Interviewer: What is the target, and what do we start from?

Designer: The target is a DUF2284 domain-containing protein from Anaeromonas, possibly just one domain of it. The binder is a 77-residue minibinder.

Interviewer: Here is the target sequence: MLNNNDYISRGIEIYEIEPSEIIFDDSIRDYCKENKCGRYNKNFMCPPRIGTVEEYKEIIKSYNKGYILLIKDIINKPNINDHYNSQKKLHQIVLEVEEKLISNGYNKSLGFIAGECKLCSPCKLVEGYNECIHPNKARTSLEAVGVNVVETMKTKGIEIIFGTKNITWVGVVLMK

And the starting binder: SLEGLSKHEAVEAIVEEMEKKGIDPSMVKKGHIVAHQLNVILLWVEGAISLEELAEFAKQEGLTQLYDAVVKAIKEQ

Predicted structure:
């Protein structure tokens, strides 16, 4: 079990979630299939380089429990690049929680970040690489695997708000 | 300012501004824009970033259809 005090002081909210509470959105599949998002085949952690939405539904269903990791950030200046600092923080927290759950005796953990993987800028895929150079640290996002993040959070009683100065990043770590 | 919006309200605000400026809003209407990208597009709605900066964001994020729509609007100025 995670200690909320270690995370609250770091600006991270933690909530429990059951795999069955995760809401998928079939329109995500249509979006990626039509290549209208522009991310298709431009990041190792995005379609078609990851499994299908159907494969991830089965993978997620195989887990027993999970944690929502939520970062709320306030951006004082209009600067596009500053939006990703807290996204990158979420990625590192996801990796940390995965390791902590294994150390606490779970057999497996599986983390999902928010937004595309930004361990490389840009992803090495667009530089002609055949494989990710960070295979143990790269993570796919909830959105990339077809999860409706806003609706999933709403079922947990958590309203995601939007604005020019407020940004919310949502990750999940599953365990079994 | 544009703060404390639900997803629906954020989408409405963006679509209204796109329609006013003659920019194809279809990616936003269809939900093809993920949550954090809505926040950045709201910066454009508020006037905090230019159409050119929005185009660069769309390119950076790989949002090809949005990029094409914004570039078309820039060329038509």
């Amino acid at each position: 079990m995670l200690n909320n005090n270690d995370y609250i002081s770091r600006g991270i909210e933690i909530y429990e979630i059951e795999p069955s509470e995760i809401i998928f959105d079939d329109s995500i599949r249509d979006y990626c299939k039509e290549n209208k998002c522009g991310r298709y085949n431009k990041n190792f952690m995005c379609p078609p380089r990851i499994g299908t939405v159907e494969e991830y539904k089965e993978i997620i269903k195989s887990y027993n429990k999970g944690y929502i990791l939520l970062i709320k950030d306030i951006i004082n200046k209009p600067n596009i690049n500053d939006h990703y600092n807290s996204q990158k923080k979420l990625h590192q927290i996801v990796l940390e929680v995965e390791e902590k759950l294994i150390s606490n005796g779970y057999n497996k953990s599986l983390g999902f970040i928010a937004g595309e993987c930004k361990l490389c800028s840009p992803c090495k895929l667009v530089e002609g690489y055949n494989e990710c150079i960070h295979p143990n640290k790269a993570r796919t996002s909830l959105e990339a695997v077809g999860v409706n993040v806003v609706e999933t959070m709403k079922t947990k009683g958590i309203e995601i708000i939007f604005g020019t100065k407020n940004i919310t990043w949502v990750g999940v770590v599953l365990m079994k | 300012s544009l703060e404390g919006l639900s997803k629906h309200e954020a989408v409405e605000a963006i679509v209204e501004e796109m329609e006013k400026k003659g920019i194809d809003p279809s990616m936003v209407k269809k939900g093809h824009i993920v949550a954090h990208q809505l926040n950045v597009i709201l910066l454009w709605v508020e006037g905090a970033i230019s159409l050119e900066e929005l185009a660069e964001f769309a390119k950076q994020e790989g949002l090809t259809q949005l990029y094409d729509a914004v570039v078309k609007a820039i060329k038509e100025q």

Where do they meet?

Designer: The site spans the target's loop from E159 to K165, the strand from N166 to W169, and nearby helical residues including Y31, I80 and Y84. All structures and binding changes here are computed, and none is confirmed by measurement. Each variant is compared with its parent, the best design so far.

Interviewer: True or false: changing the binder with S6V and L63Q would boost affinity.

Designer: False; predicted affinity falls sharply. In the parent, these loop residues only graze the target, S6 at E159 and F162, L63 at C37. The variant has no reliable modelled placement, so contacts cannot explain the loss. The starting design remains the parent.

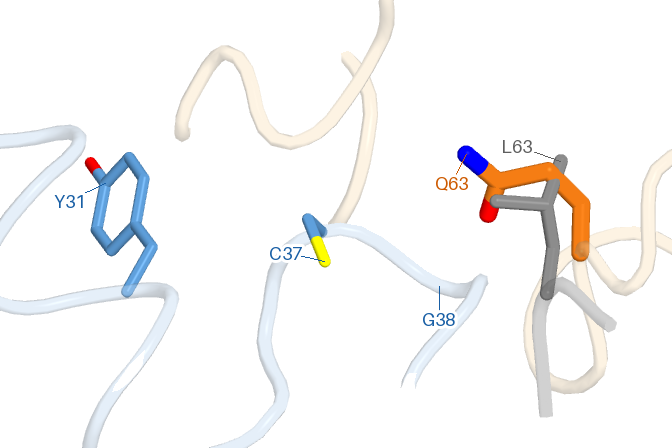
L63Q near the target's Y31, C37 and G38, with the old side chain gray, the new one orange and target residues blue. Here and below, any dashes link polar atoms that lie close in one sampled model; the text goes by what most predictions agree on, which may be fewer bonds.

Interviewer: Does the S6T variant bind less tightly than the parent?

Designer: No, it is predicted to bind more tightly. Threonine keeps serine's hydroxyl and adds a methyl, yet still only brushes the target's E159 and F162. Elsewhere, the binder's H36 reaches I167 and its L43 reaches I75, while other contacts disappear, so the cause is unclear. S6T is carried forward.

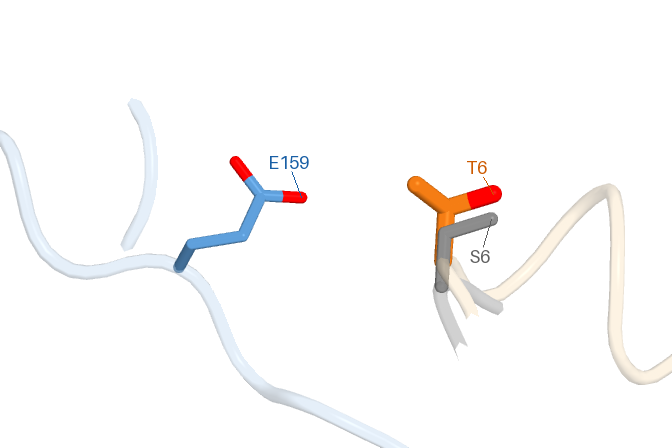
S6T beside the target's E159.

Interviewer: Would you say A48E pushes affinity up or down?

Designer: Far down, in the prediction. The binder's loop residue A48 has no lasting target contact, while glutamate forms a salt bridge with the target's K165. However, the binder's E3 loses contacts with K165 and T164. The two glutamates may compete, making the new bridge a poor trade. The parent stays.

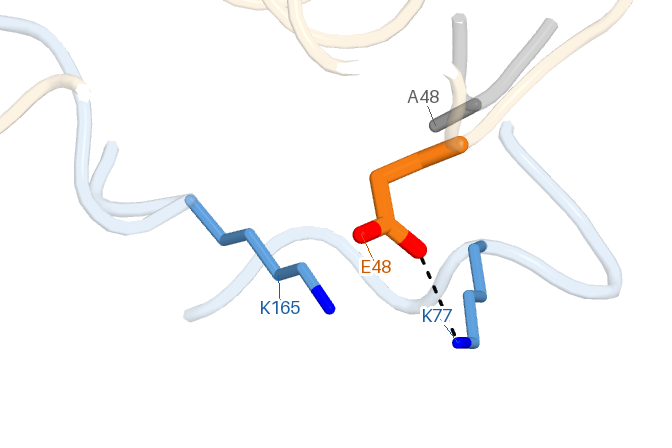
A48E with the target's K77 and K165.

Interviewer: Would A35P with H36E raise affinity?

Designer: No, predicted affinity goes down. Both sit in the binder's third helix. Proline keeps alanine's contact with the target's F162. H36 lies against Y84, I167 and W169 and hydrogen-bonds to Y84; glutamate retains only W169, and bridges to R39 while approaching the negative E143. Lost packing and repulsion may outweigh the bridge, though proline could contribute. Neither is kept.

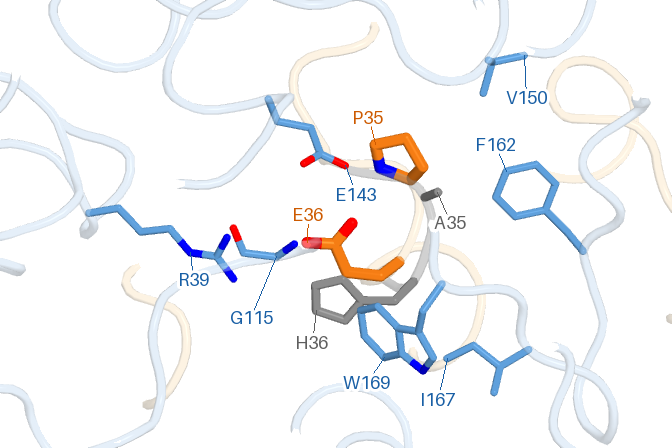
A35P and H36E among the target's R39, E143, F162, I167 and W169.

Interviewer: True or false: the L43E variant binds less tightly.

Designer: True, much less tightly by prediction. L43, on the third helix, rests against the target's I75, I80 and T164. Glutamate gains a hydrogen bond to H83 but loses I80. Placing a charge among isoleucines probably costs more in shed water than that bond repays. Leucine stays.

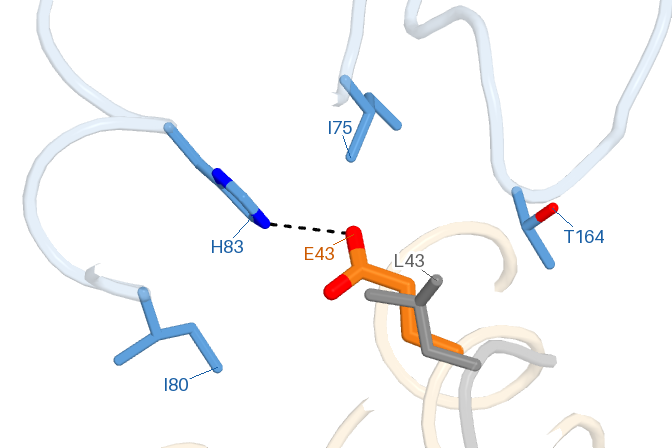
L43E with the target's I75, I80, H83 and T164.

Interviewer: Which way do L5Y and L38K move affinity?

Designer: Steeply down, as modelled. The binder's loop residue L5 and helical L38 both lean on the target's F162, as do their replacements, and the backbone hydrogen bond from position 5 survives. The binder's L2 and E3 lose bonds to T164. Extra bulk or a charge may disturb the nonpolar setting around F162, but I cannot separate the two. Both are dropped.

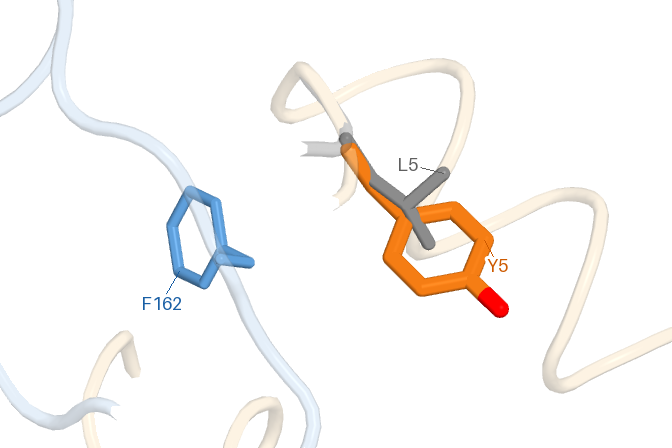
L5Y beside the target's F162.

Interviewer: True or false: K30N with A35Q would boost affinity.

Designer: True, predicted affinity goes up. In the second helix, K30 has no persistent contact, and asparagine just skims the target's Y31. A35 touches only F162, whereas glutamine also reaches I160, I167 and T168 and hydrogen-bonds to the backbone of I161 and T168. Its amide can both donate and accept, which suits exposed backbone. That looks like the explanation, though this pair alone cannot establish it. Both changes join the parent.

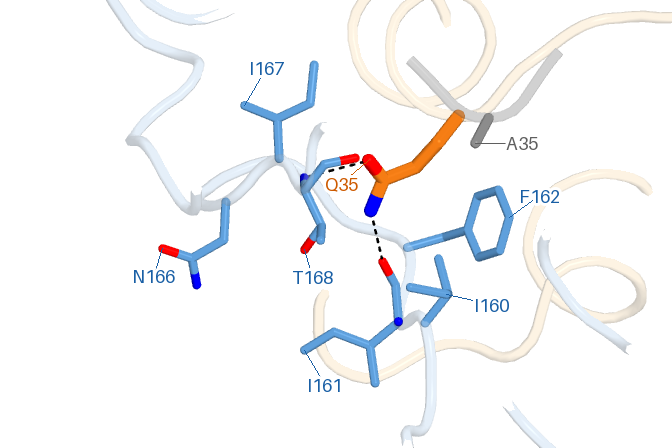
A35Q with the target's I160, I161, F162, I167 and T168.

Interviewer: Does combining T6L, A10M, H36Y and F57T give weaker binding?

Designer: Yes, predicted binding is far weaker. Leucine at 6 loses threonine's faint contact with the target's F162, and methionine at 10 extends from F162 to G163. Tyrosine at 36 keeps W169 but trades H83 for Y84, Q87 and K118. Position 57 remains marginal. The binder shifts, and its L2 loses backbone bonding to T164. Larger side chains may displace it, but no single change can be blamed. The parent stands.

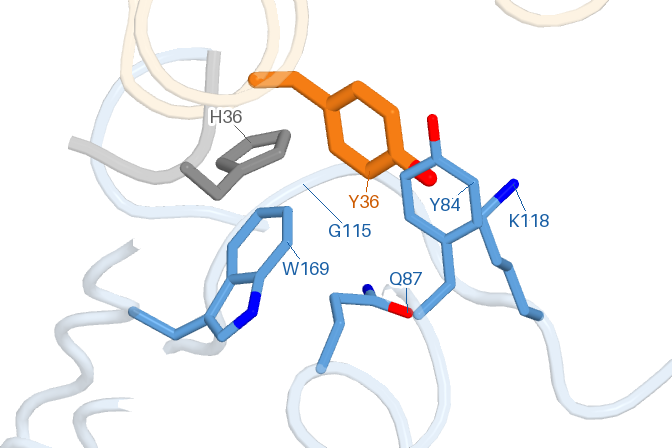
H36Y with the target's Y84, Q87, K118 and W169, the old binder laid onto the new pose.

Interviewer: I'd welcome your opinion on L2V with V34Q: up or down?

Designer: Down, the prediction says. Both are in binder loops. L2 hydrogen-bonds through its backbone to the target's T164, whereas valine only grazes that stretch. Glutamine at 34 touches E143, as valine does. The lost bonding may matter, but the changes are not separated. This variant is set aside.

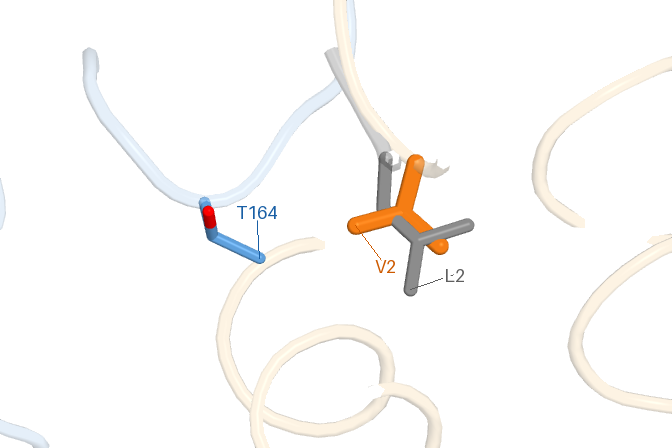
L2V beside the target's T164.

Interviewer: Would L2V with G4N improve affinity?

Designer: No, computed affinity drops a long way. Valine touches the target's T164 without leucine's backbone bonding. Asparagine keeps G4's backbone bond to F162 and adds contact with I161. Glycine allows backbone shapes that are costly for other residues, so this loop may be strained, though the contacts do not show it. The parent is unchanged.

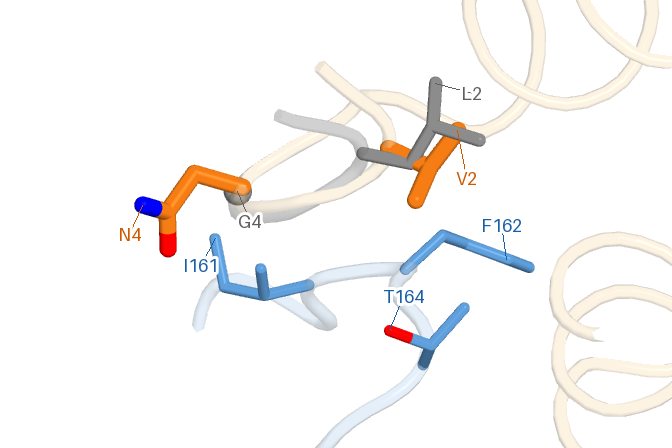
L2V and G4N with the target's I161, F162 and T164.

Interviewer: True or false: L2E, E3D, L5M and E61A together bind less tightly than the parent.

Designer: True, with a large predicted loss. Position 2 disengages from the target's T164. Aspartate at 3, shorter than glutamate, loses the hydrogen bonds to the backbone of T164 and K165. Methionine preserves L5's contacts with F162, but alanine in the fourth helix gives up E61's bond to Y84. The binder's G4 also loses its bond to F162. Several anchors go at once, so blame is uncertain. Nothing is kept.

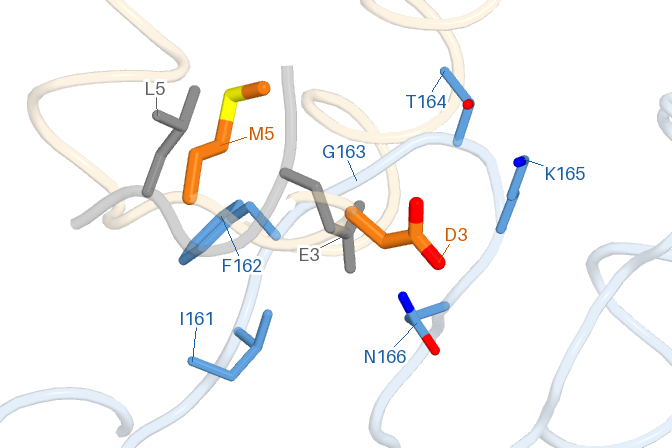
E3D and L5M along the target's I161 to N166.

Interviewer: Do L2V, K7R, I33L and V34Q push affinity up or down?

Designer: Up, as predicted by the modelling. Valine at 2 again loses backbone bonding to the target's T164, and position 34 still touches E143. Arginine, in the first helix, meets F162 as lysine does, while loop position 33 makes no consistent contact either way. Since L2V with V34Q scores below this same parent, K7R, I33L or both seem to tip the balance, although their contacts do not reveal how. All four carry forward.

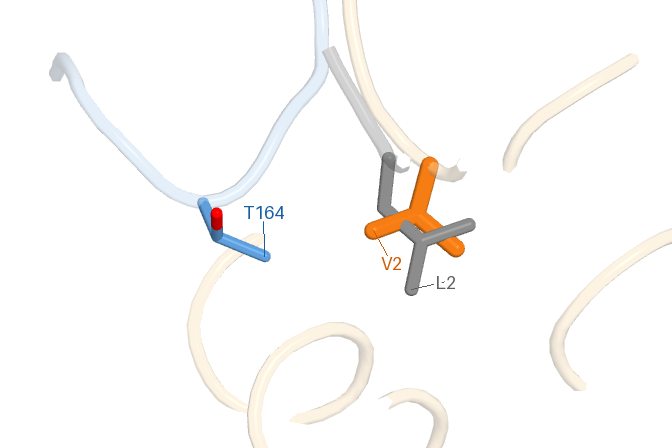
L2V next to the target's T164.

Interviewer: True or false: Q34L, Q35R, E46F and Q60R would boost affinity.

Designer: False; predicted affinity plunges. In the parent, Q34 touches the target's E143, Q35 bonds to I161 and T168, E46 to T164, and Q60 to R39, N81 and Y84. The variant cannot be placed dependably, so there are no new contacts to compare. Replacing so many hydrogen-bonding residues is a plausible cause. The parent stays.

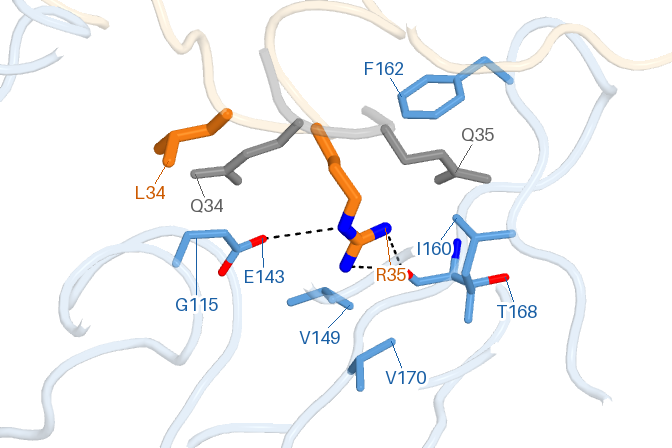
Q34L and Q35R near the target's E143, I160, F162 and T168.

Interviewer: Does a variant with L38Y, L42Y, L43M and F57I bind less tightly?

Designer: Yes, it is expected to bind less tightly. The tyrosines touch the target's F162 and G163, just as the leucines do. Methionine at 43 exchanges K77, I80 and T164 for I75, and isoleucine at 57 meets P78 where phenylalanine grazes H83 and Y84. The binder shifts, and its E3 loses T164. The bulkier helix face may fit poorly, though no change is isolated. None is adopted.

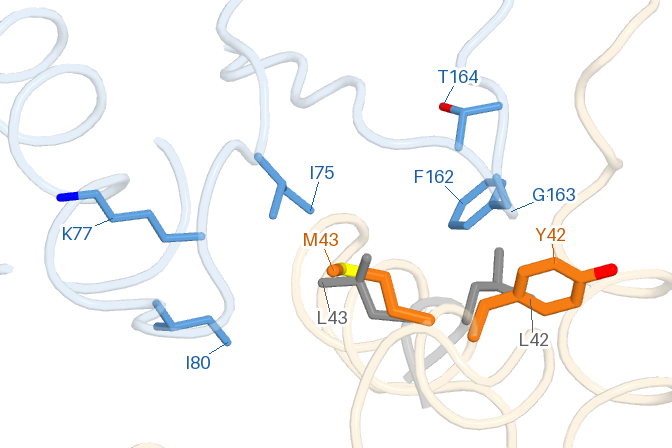
L42Y and L43M with the target's I75, K77, I80, G163 and T164.

Interviewer: Which direction does Q35S take affinity?

Designer: Far down, by prediction. Serine keeps contact with the target's F162 but loses I160, I167 and the backbone bonds to I161 and T168. It can hydrogen-bond, but is apparently too short to reach these partners. Glutamine stays.

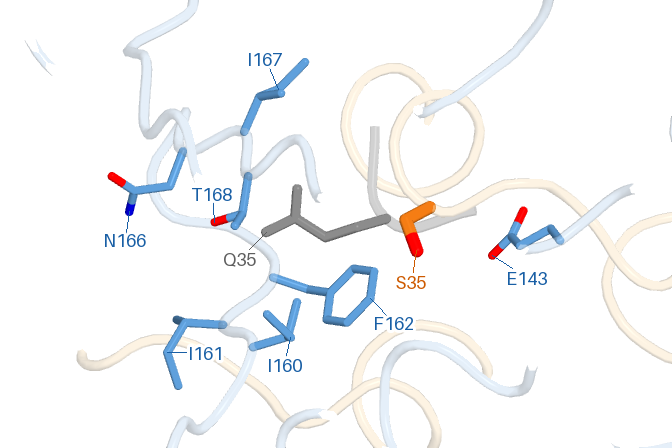
Q35S with the target's I160, I161, F162, I167 and T168.

Interviewer: Would E3D, L5D, H32M and H36L boost affinity?

Designer: No, modelled affinity falls heavily. Aspartate at 3 loses the target's T164, and aspartate at 5 leaves F162 entirely. Methionine at loop position 32 keeps Y31 but loses I28 and histidine's hydrogen bond to S27. Leucine at 36 adds I75 and Y84 to histidine's contacts, but the binder shifts and its G4 releases F162. Detachment of that early loop probably outweighs the extra packing. All are discarded.

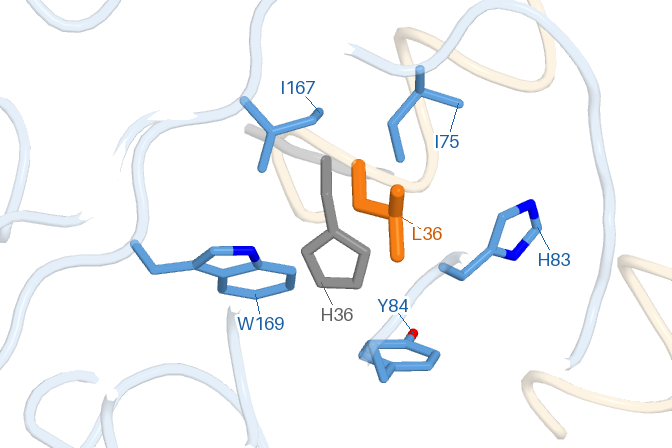
H36L among the target's I75, H83, Y84, I167 and W169.

Interviewer: True or false: the A10T and L63K variant binds less tightly.

Designer: True, far less tightly in the prediction. Threonine keeps A10's contact with the target's F162, and lysine at 63 turns a glancing contact with C37 into packing and a hydrogen bond to its backbone. Meanwhile, the binder's L5 loses its packing against F162, and its M27 loses C37. Each newcomer may crowd a neighbour, though either could be responsible. The parent remains.

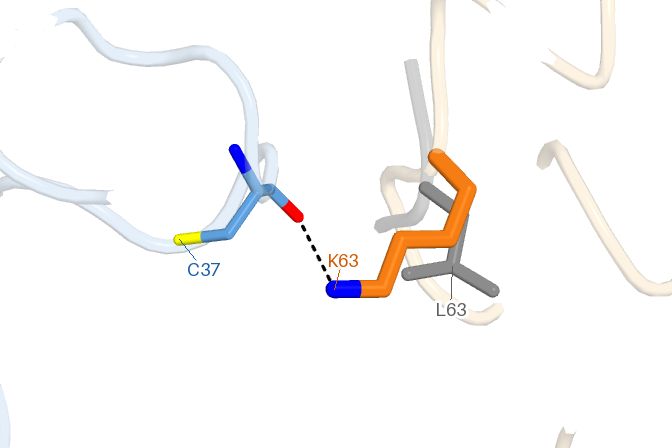
L63K beside the target's C37.

Interviewer: And Q35A: does affinity go up or down?

Designer: Predicted affinity goes sharply down. Alanine touches only the target's F162, giving up I160, I167 and the bonds to I161 and T168. With N30 still in the binder, this reversal isolates glutamine's value and supports its role in the earlier gain. Q35 is retained.

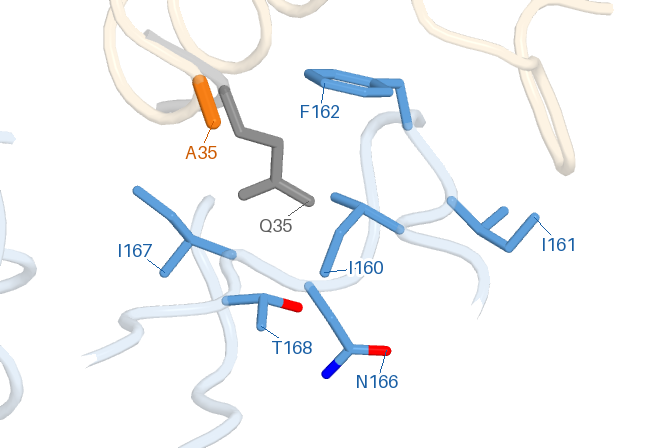
Q35A with the target's I160, I161, F162, I167 and T168.

Interviewer: Which design comes out best overall?

Designer: The one carrying L2V, S6T, K7R, K30N, I33L, V34Q and A35Q. It is predicted to bind far better than the start, with a confidently modelled interface.

Its sequence is: SVEGLTRHEAVEAIVEEMEKKGIDPSMVKNGHLQQHQLNVILLWVEGAISLEELAEFAKQEGLTQLYDAVVKAIKEQ

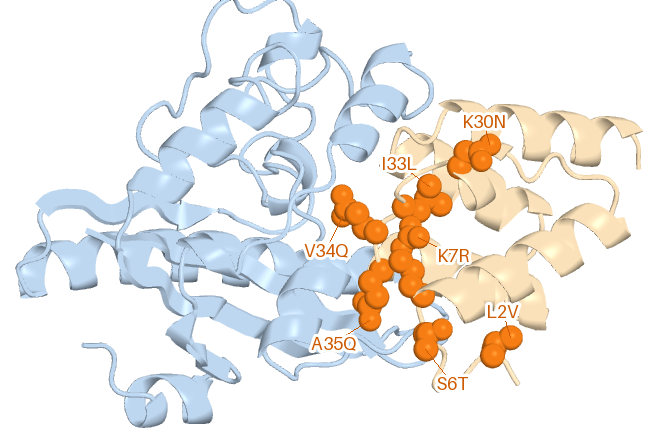
The final complex, with the target pale blue, the binder pale orange and side chains that differ from the start as orange spheres.

Interviewer: So what does this target want from a binder?

Designer: The predictions favor surrounding the target's F162 with the binder's L5, R7, A10 and L38, while G4 and L5 pair with its backbone. The clearest side-chain preference is glutamine at 35, long enough to bond to the backbone of I161 and T168, where serine and alanine fall short. Leucine at 43 suits the nonpolar patch at I80, and threonine is preferred to serine at 6, for unclear reasons.

Evidence from combined changes is less certain, but favors keeping the binder's E3 and E46 bonded to the target's T164, H32 by S27, H36 against I167 and W169, and Q60 and E61 by Y84. The predictions argue against glutamate at 43 or 48 and, more tentatively, against charge at 5 or 38 or extra bulk around F162. A new salt bridge or hydrogen bond appears to be a poor bargain when it displaces existing contacts.